Target, a YkgJ family cysteine cluster protein from Pyrodictiaceae: MPVLQLALRLQGLVLNHHPLERRLNFLRRNTVKILLSVSTSPPELRLACSIGSRYCAKCCYGTEMPLSKEDIKRIMSLGYEIHEFVKVEADGIPRLKNVNGHCVFLDEDTGRCKIYPWRPLGCRLYPLVYVDGTGPGFDEYCPLVKLLTDDEKNLIIKRLGKYLLKLVEEVYG

Starting binder, a nanobody (VHH) of 115 residues: QLQLVESGGGLVQAGGSMRLSCAASRNIERFTMGWHRQAPGKQRELVAKISGDSTVYADSVKGRFTISRDNTKNTVYLQMNSLKVEDTAVYYCAALYTQSGRYYWGQGTQVTVSS

Folding the sequences together gives this model.
């Protein structure tokens, strides 16, 4: 198991003092799963994006996710050609391509990404994003962000913020 | 893929009020919308931004300016009250696609505050 659910363990430690607090923290733990992987490449933030039998997929519609050189190499290694998934716009930045308003890799029937284990770094870190003027922060467009406490947000930034900053530096200079 | 067009600028006396509008070519719900300004010989600076229900203002305009948006009309507004001569600038509408960090800019509208 390469990733620890650190937030759930911290919530579990809090539960030991009061039955009602244990029940509330247990429910919170079951609603939000946070997987922090810092020893695997690429690093990953996973929230529980499934609702019933489908995946949420809101972030895959109208994507403008920038791609690092490593992202492009990884996806090409699956057998994709660059023109199938990369769009380079006037700013010179390679980005995920949309078809019919959604990411080329989105399976609309299930809401699943066709290349989920090999997603671009930005997708793996989402909803952790760079907030102009502030640095690493969270995209409130993702409905799961409102379920994160400030402590959880701070922990995610502490552990994963450097990978986001590296992506931003490569792509935006 | 996103076009922004500002309107509502012009000449106003100090102490007066003015409302700027920014029409977007498509839905803006997913964007952090903002107003920036650039006075002659100065760098462009943030005036106000809105993301969801959260707003941020430059210290120089707090209490005088209010940013708002209407997602059903794809429009962002800047209500400017108690205007000062130092508010004279070209005002630009900006849209930040938070997922990607990409900015889109309008062409700007001139605001001139006379004493």
């Amino acid at each position: 198991m390469p990733v620890l659910q650190l937030a759930l363990r911290l919530q579990g430690l809090v539960l030991n003092h009061h039955p009602l607090e244990r029940r509330l923290n247990f429910l919170r733990r079951n609603t939000v799963k946070i997987l922090l992987s810092v020893s695997t490449s690429p690093p990953e933030l996973r929230l529980a994006c499934s609702i019933g039998s489908r995946y949420c997929a809101k972030c895959c519609y109208g994507t403008e996710m920038p791609l690092s050189k490593e992202d492009i190499k990884r996806i090409m290694s699956l057998g994709y050609e660059i023109h199938e998934f990369v769009k380079v716009e006037a700013d010179g930045i390679p980005r995920l391509k949309n078809v019919n308003g959604h990411c080329v890799f989105l399976d609309e029937d299930t809401g699943r990404c066709k290349i989920y284990p090999w997603r671009p770094l930005g997708c793996r870190l989402y909803p952790l994003v760079y907030v102009d003027g502030t640095g690493p922060g969270f995209d409130e467009y993702c409905p799961l962000v409102k379920l994160l406490t400030d402590d959880e947000k701070n922990l995610i930034i502490k552990r994963l913020g450097k990978y986001l900053l590296k992506l931003v530096e490569e792509v935006y200079g | 893929q996103l076009q922004l067009v500002e309107s509502g600028g012009g000449l106003v006396q100090a102490g007066g009020s003015m409302r700027l509008s920014c029409a977007a070519s498509r839905n803006i719900e997913r964007f952090t919308m903002g107003w920036h300004r650039q006075a002659p010989g100065k760098q462009r600076e943030l005036v106000a931004k809105i993301s969801g229900d959260s707003t941020v203002y430059a210290d120089s305009v707090k209490g005088r300016f209010t940013i708002s948006r209407d997602n059903t009309k794809n429009t962002v507004y800047l209500q400017m009250n108690s205007l000062k001569v130092e508010d004279t600038a070209v005002y630009y509408c900006a849209a930040l696609y938070t997922q990607s960090g990409r900015y889109y800019w309008g062409q700007g509208t001139q605001v001139t505050v006379s004493s």

The site lay mostly on target loops: Y61 to P66, the charged group of E89, D91 and R95, then Y126, D132 and D139 to Y141. Strands contributed V129 to V131 and F138, and helices contributed K58, C59 and Y172. All structures and binding outcomes here were computed, and none was measured. Numbering runs sequentially along each chain and follows no antibody scheme. Each step was made on the best design so far, called the reference.

Step 1 was Y97H, in CDR3 of the binder. The starting design could not be placed reliably on the target, so Y97 had no assignable contacts. In the Y97H variant, the predicted interaction with the target was strengthened, and it became the reference. H97 hydrogen bonded to the backbone of target G62 and rested against E64. The smaller, polar ring may have fitted this loop more easily than tyrosine.

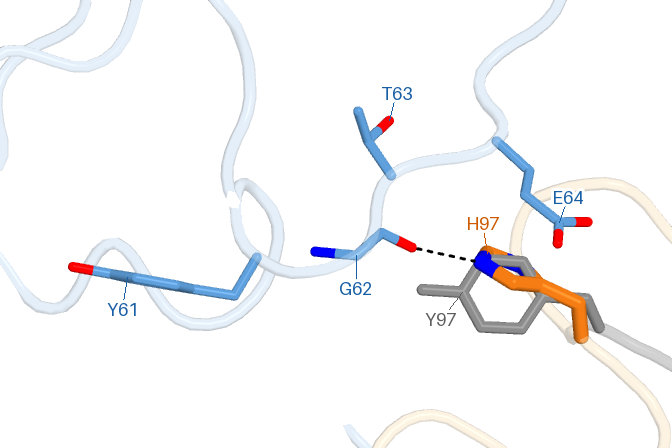
Y97H beside target Y61, G62, T63 and E64, with the old side chain in gray, the new one in orange and target residues in blue. Only one of the repeated predictions is pictured each time, with dashes for its possible hydrogen bonds; the discussion ignores those that don't recur across predictions.

Step 2 combined H97E and S100F in CDR3. H97 had held target G62 and E64, while S100 had hydrogen bonded to E64 and, through its backbone, to Y172. Against the reference, the pair likely lost on binding and was dropped. No dependable pose emerged. A glutamate beside target E64 may have been repelled, but its effect could not be separated from that of the phenylalanine.

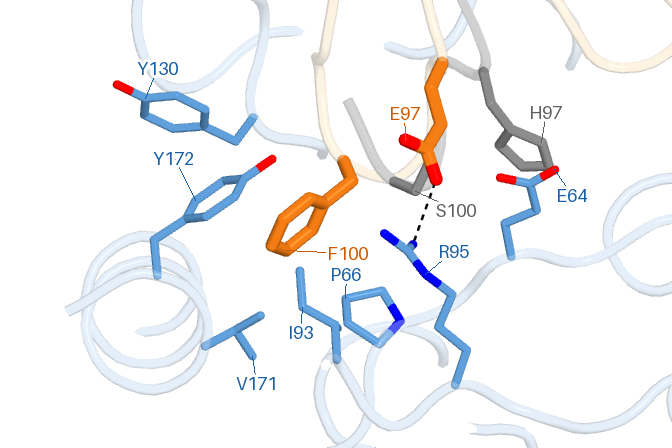
H97E and S100F with target E64, P66, R95, Y130 and Y172.

Step 3 paired D53E in CDR2 with Q99W in CDR3. D53 had made no lasting contact. Q99 had hydrogen bonded to target T63 and the backbone of C59, E64 and M65, and had packed against T63, M65 and Y126. Bearing these swaps, the binder was predicted to bind far less strongly, and neither was kept. Its placement became uncertain, plausibly because a bulky indole could not reproduce the bonds of the glutamine amide.

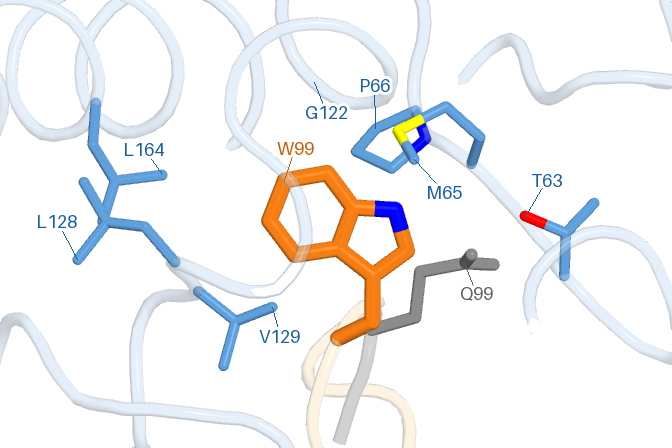
Q99W with target T63, M65, P66 and V129.

Step 4 made R30M in CDR1 along with H97N. R30 had formed a salt bridge with target D139 and leaned on Y141, and H97 had engaged G62 and E64. In this variant, the computed interaction was greatly weakened, so the reference stood. There was no reliable complex to inspect. Losing the arginine's charge, the histidine's ring or both could have been responsible.

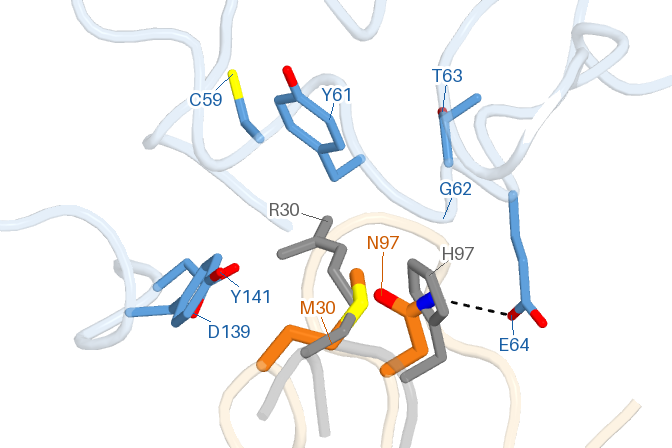
R30M and H97N with target G62, E64, D139 and Y141.

Step 5 tried R30T with D53S. Of the old residues, only R30 had steadily touched the target, at D139 and Y141. Against the reference, these swaps likely lost heavily on binding and were discarded. The binder again found no convincing position. Together with step 4, this suggested that a long, positive side chain suited position 30, although R30 was never changed alone.

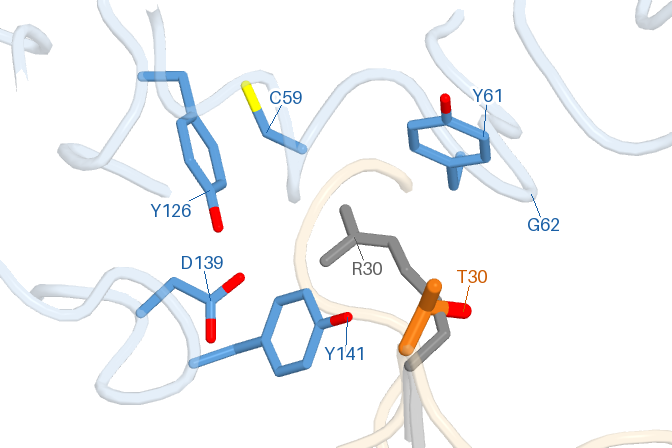
R30T with target Y61, G62, D139 and Y141.

Step 6 joined E29I in CDR1 to Q99T. E29 had paired with target K58 and touched Y141, and Q99 had bonded to the stretch from C59 to M65. With these substitutions, the binder was expected to bind less strongly, and the reference was unchanged. I29 only grazed target Y141, while T99 lay against M65 and Y126 without the glutamine's hydrogen bonds. Binder S51 gained a bond to the backbone of target Y141, but binder S100 and Y104 lost theirs to E64. Both swaps removed polar contacts, so either may have been costly.

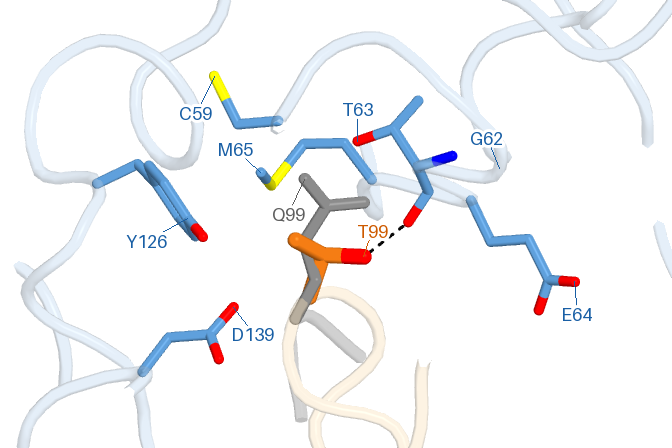
Q99T with target C59, T63, E64, M65 and Y126.

Step 7 changed neighbors in CDR3, S100G and G101H. S100 had contacted target E64 and Y172, whereas G101 had no regular partner. In the double variant, the modelled interaction was strengthened, and both swaps were carried forward. The G100 backbone bonded to target R95 as well as Y172, and H101 settled against Y130, D132 and Y172. Binder Y103 gained a hydrogen bond to target D132, and binder R30 traded its D139 salt bridge for a bond to the G62 backbone. Glycine may have let the loop sit closer while histidine added packing surface.

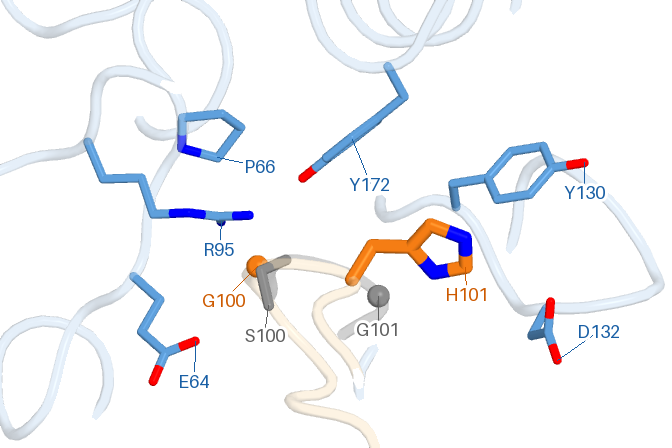
S100G and G101H with target E64, R95, Y130, D132 and Y172.

Step 8 was G100F with Y103R, both in CDR3. G100 had made backbone bonds to target R95 and Y172, and Y103 had touched and hydrogen bonded to D132. Against the reference, the pair likely lost on binding by a wide margin and was set aside. F100 reached a largely hydrophobic target patch including M65, P66, Y130, L164, L167 and V168, but lost the R95 bond. R103 formed a salt bridge with target D132, and binder H101 left Y172. The contacts looked mostly attractive and did not explain so large a drop.

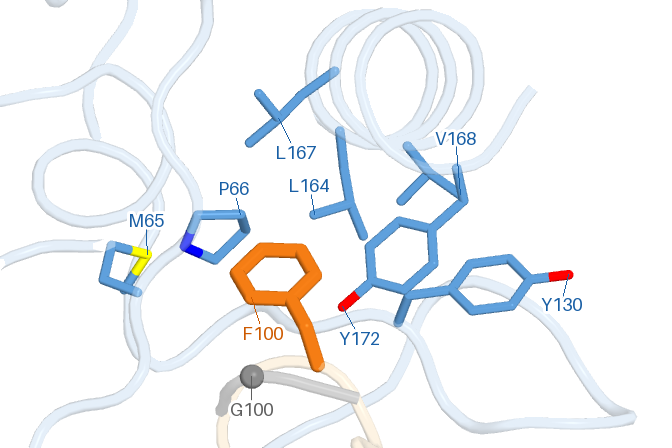
G100F with target M65, P66, Y130, L164, L167, V168 and Y172.

Step 9 was the single CDR3 swap R102K. R102 had formed a salt bridge with target E89 and lain against both E89 and R95, despite sharing the latter's charge. Bearing R102K, the binder was predicted to bind less strongly, so arginine stayed. Lysine kept the salt bridge but not the packing, and binder Q99 and H101 eased off target T63 and D132, respectively. Charge alone seemed insufficient, and the broad, flat guanidinium group probably supplied useful surface.

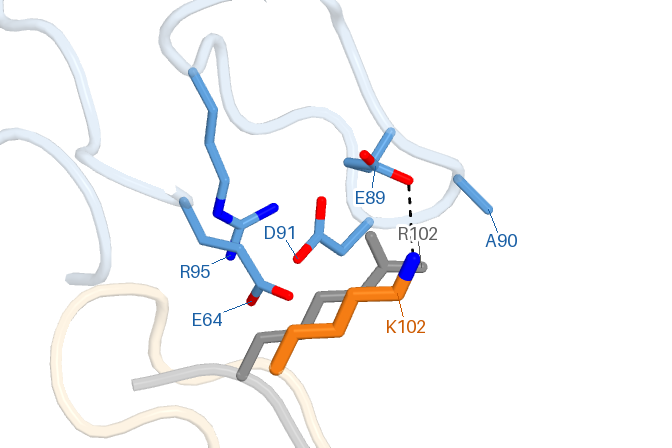
R102K with target E89, D91 and R95.

Step 10 was G100S, which restored the original serine while retaining H101. Glycine had bonded through its backbone to target R95 and Y172. In the G100S variant, the predicted interaction was weakened, and glycine was retained. S100 bonded to target E64 and still touched R95, but the backbone bond to R95 disappeared, as did the packing of binder Q99 on T63 and H101 on D132. This isolated a benefit of glycine, perhaps a backbone shape that a side chain made less favorable.

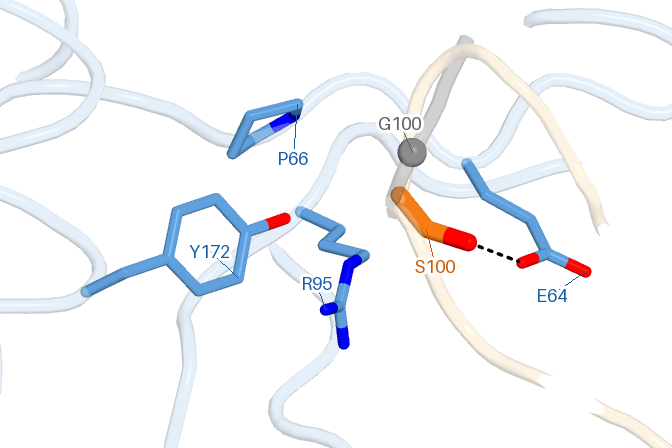
G100S with target E64, P66, R95 and Y172.

Step 11 combined H97F and Q99I. Both old residues had hydrogen bonded to the target segment from C59 to M65. Against the reference, the combination likely lost badly on binding and went no further. The complex could no longer be modelled with confidence. Neither new side chain carried a polar group, which probably left target backbone groups without partners.

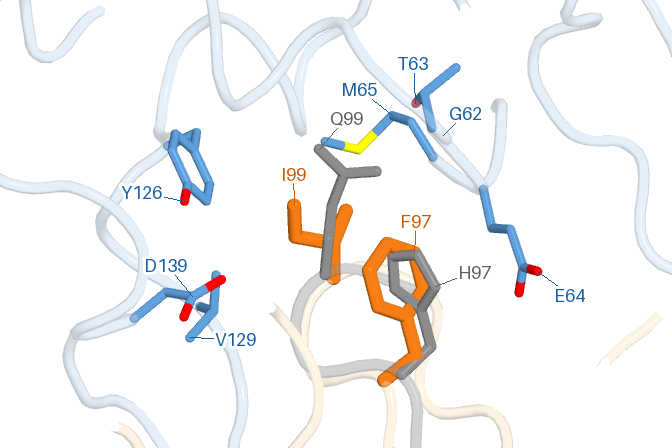
H97F and Q99I with target G62, T63, E64, M65 and Y126.

Step 12 paired G100E with R102Y. G100 had bonded to target R95 and Y172, and R102 had engaged E89 and R95. Carrying both swaps, the binder was computed to bind much less strongly, and the reference held. E100 sat near the like charge of target E64, and Y102 found no stable contact. The binder shifted, and its E29 let go of target K58 and Y141. Adding an acid and removing a base probably both worked against this acidic surface.

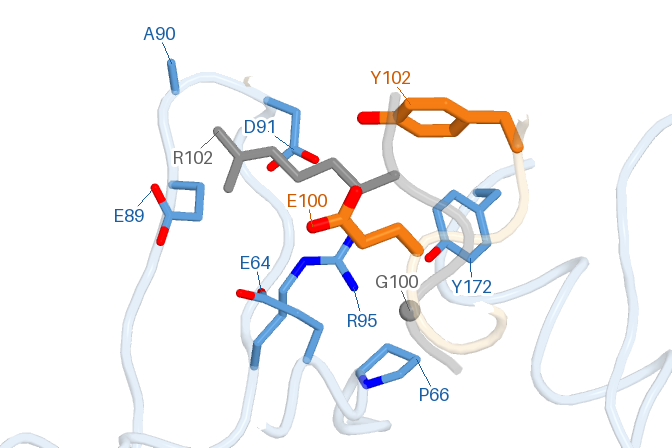
G100E and R102Y with target E64, E89, D91, R95 and Y172.

Step 13 made G52I in CDR2 and T98I in CDR3. G52 had no persistent contact, and T98 had hydrogen bonded to target D139. In this variant, the predicted interaction was strengthened, and it became the reference. I52 packed against target Y141, and I98 against V129 and D139. The added nonpolar contact, from either swap or both, apparently outweighed some costs: binder D53 came near the like-charged target E140, and binder Q99 lost its T63 packing and its bond to the M65 backbone.

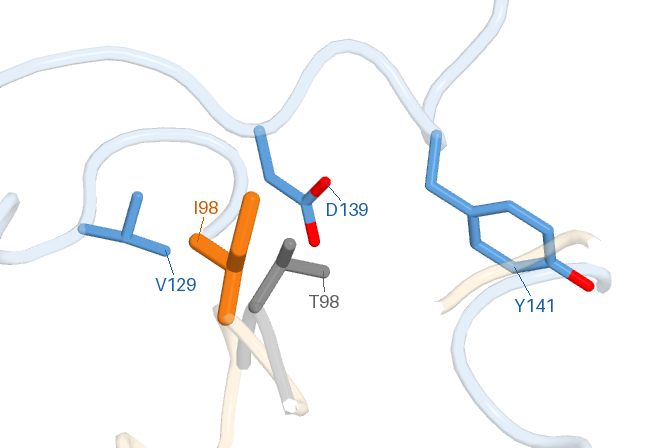
T98I with target V129, D139 and Y141.

Step 14 combined L96Y and I98K in CDR3. L96 had not consistently reached the target, while I98 had touched V129 and D139. Against the reference, the pair likely won on binding, and both were adopted. Y96 hydrogen bonded to the backbone of target Y130 and D132. K98 lay along target V131 and D139 and formed a salt bridge with E140. Binder R30 regained its bridge to D139, though H101 lost a hydrogen bond to D132. Lysine seemed to offer both packing and a complementary charge, but the tyrosine could equally have driven the gain.

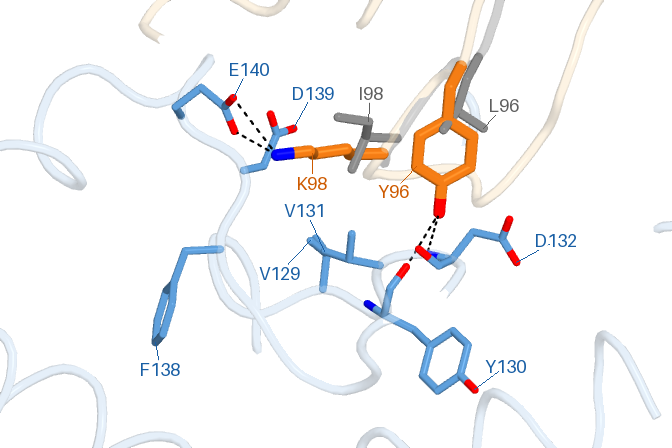
L96Y and I98K with target Y130, V131, D132, D139 and E140.

Step 15 was K98R with R102S. K98 had contacted target V131, D139 and E140, and R102 by then bridged both E89 and D91. Bearing these swaps, the binder was expected to bind far less strongly, and both were rejected. R98 preserved the lysine's contacts and added a bond to the backbone of target F138, whereas S102 made only a hydrogen bond to E64. The lost salt bridges and packing at 102 were the likelier cause, although the swaps were not separated.

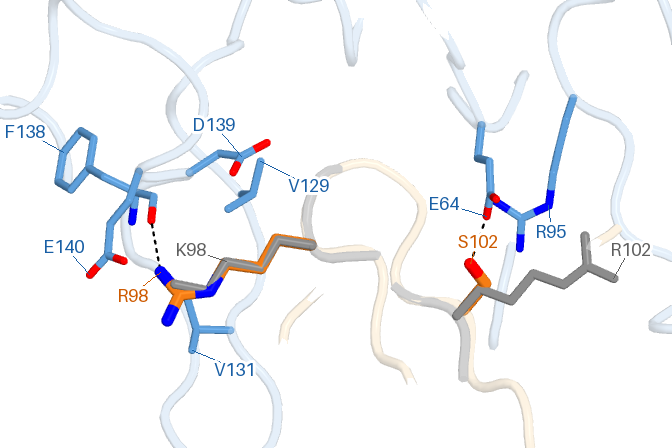
K98R and R102S with target E64, R95, V131, F138, D139 and E140.

Step 16 was Q99I alone. Q99 had hydrogen bonded to target T63 and the backbone of C59 and E64, and had rested on M65 and Y126. In the Q99I variant, the modelled interaction was weakened, so glutamine remained. I99 kept the packing but none of those bonds. Binder R30 lost its bond to target G62, and binder R102 exchanged D91 for E64 as a salt bridge partner. In line with the tryptophan and threonine variants, the amide appeared to be what this position needed.

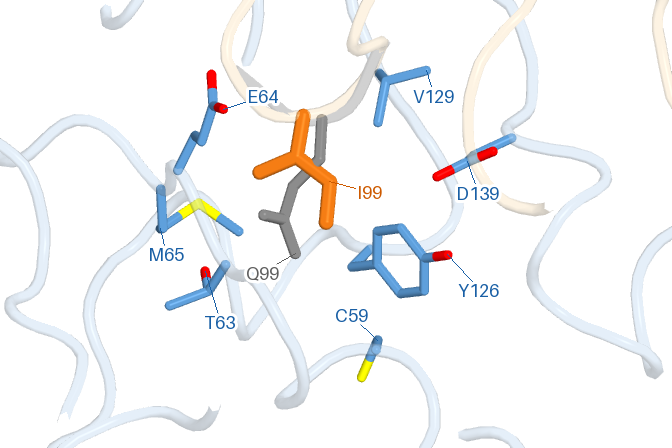
Q99I with target C59, T63, E64, M65 and Y126.

The best design overall came from step 14 and carried G52I, L96Y, Y97H, T98K, S100G and G101H. Its predicted binding was far better than that of the start, and its interface was modelled with confidence.

Final binder: QLQLVESGGGLVQAGGSMRLSCAASRNIERFTMGWHRQAPGKQRELVAKISIDSTVYADSVKGRFTISRDNTKNTVYLQMNSLKVEDTAVYYCAAYHKQGHRYYWGQGTQVTVSS

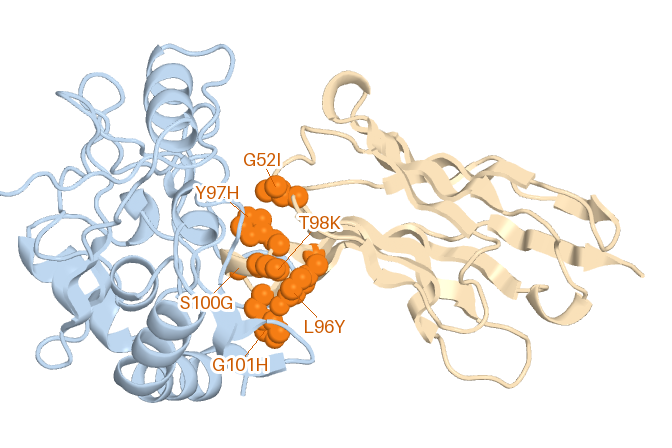
The whole final complex, with the target in pale blue, the binder in pale orange and side chains that differ from the start as orange spheres.

Overall, the predictions favored a binder whose CDR3 carried the interface and hydrogen bonded to the target's backbone. That meant histidine at 97 for target G62, glutamine at 99 for C59, T63 and E64, and glycine at 100, whose own backbone met R95 and Y172. Arginine at 102 was preferred even over lysine, and paired with target E89 and D91. Single swaps supported each of these choices.

On the less direct evidence of paired swaps, the predictions also favored long, positive side chains at binder 30 and 98 for target D139 and E140, and an acid at 29 for target K58. They favored a hydrophobic residue at 52 against target Y141, and polar rings at 96, 101 and 103 around target Y130 and D132. They disfavored acids at 97 or 100 near target E64, replacing the amide at 99, removing the arginines at 30 and 102, and adding bulk at 100, even where it reached a hydrophobic patch.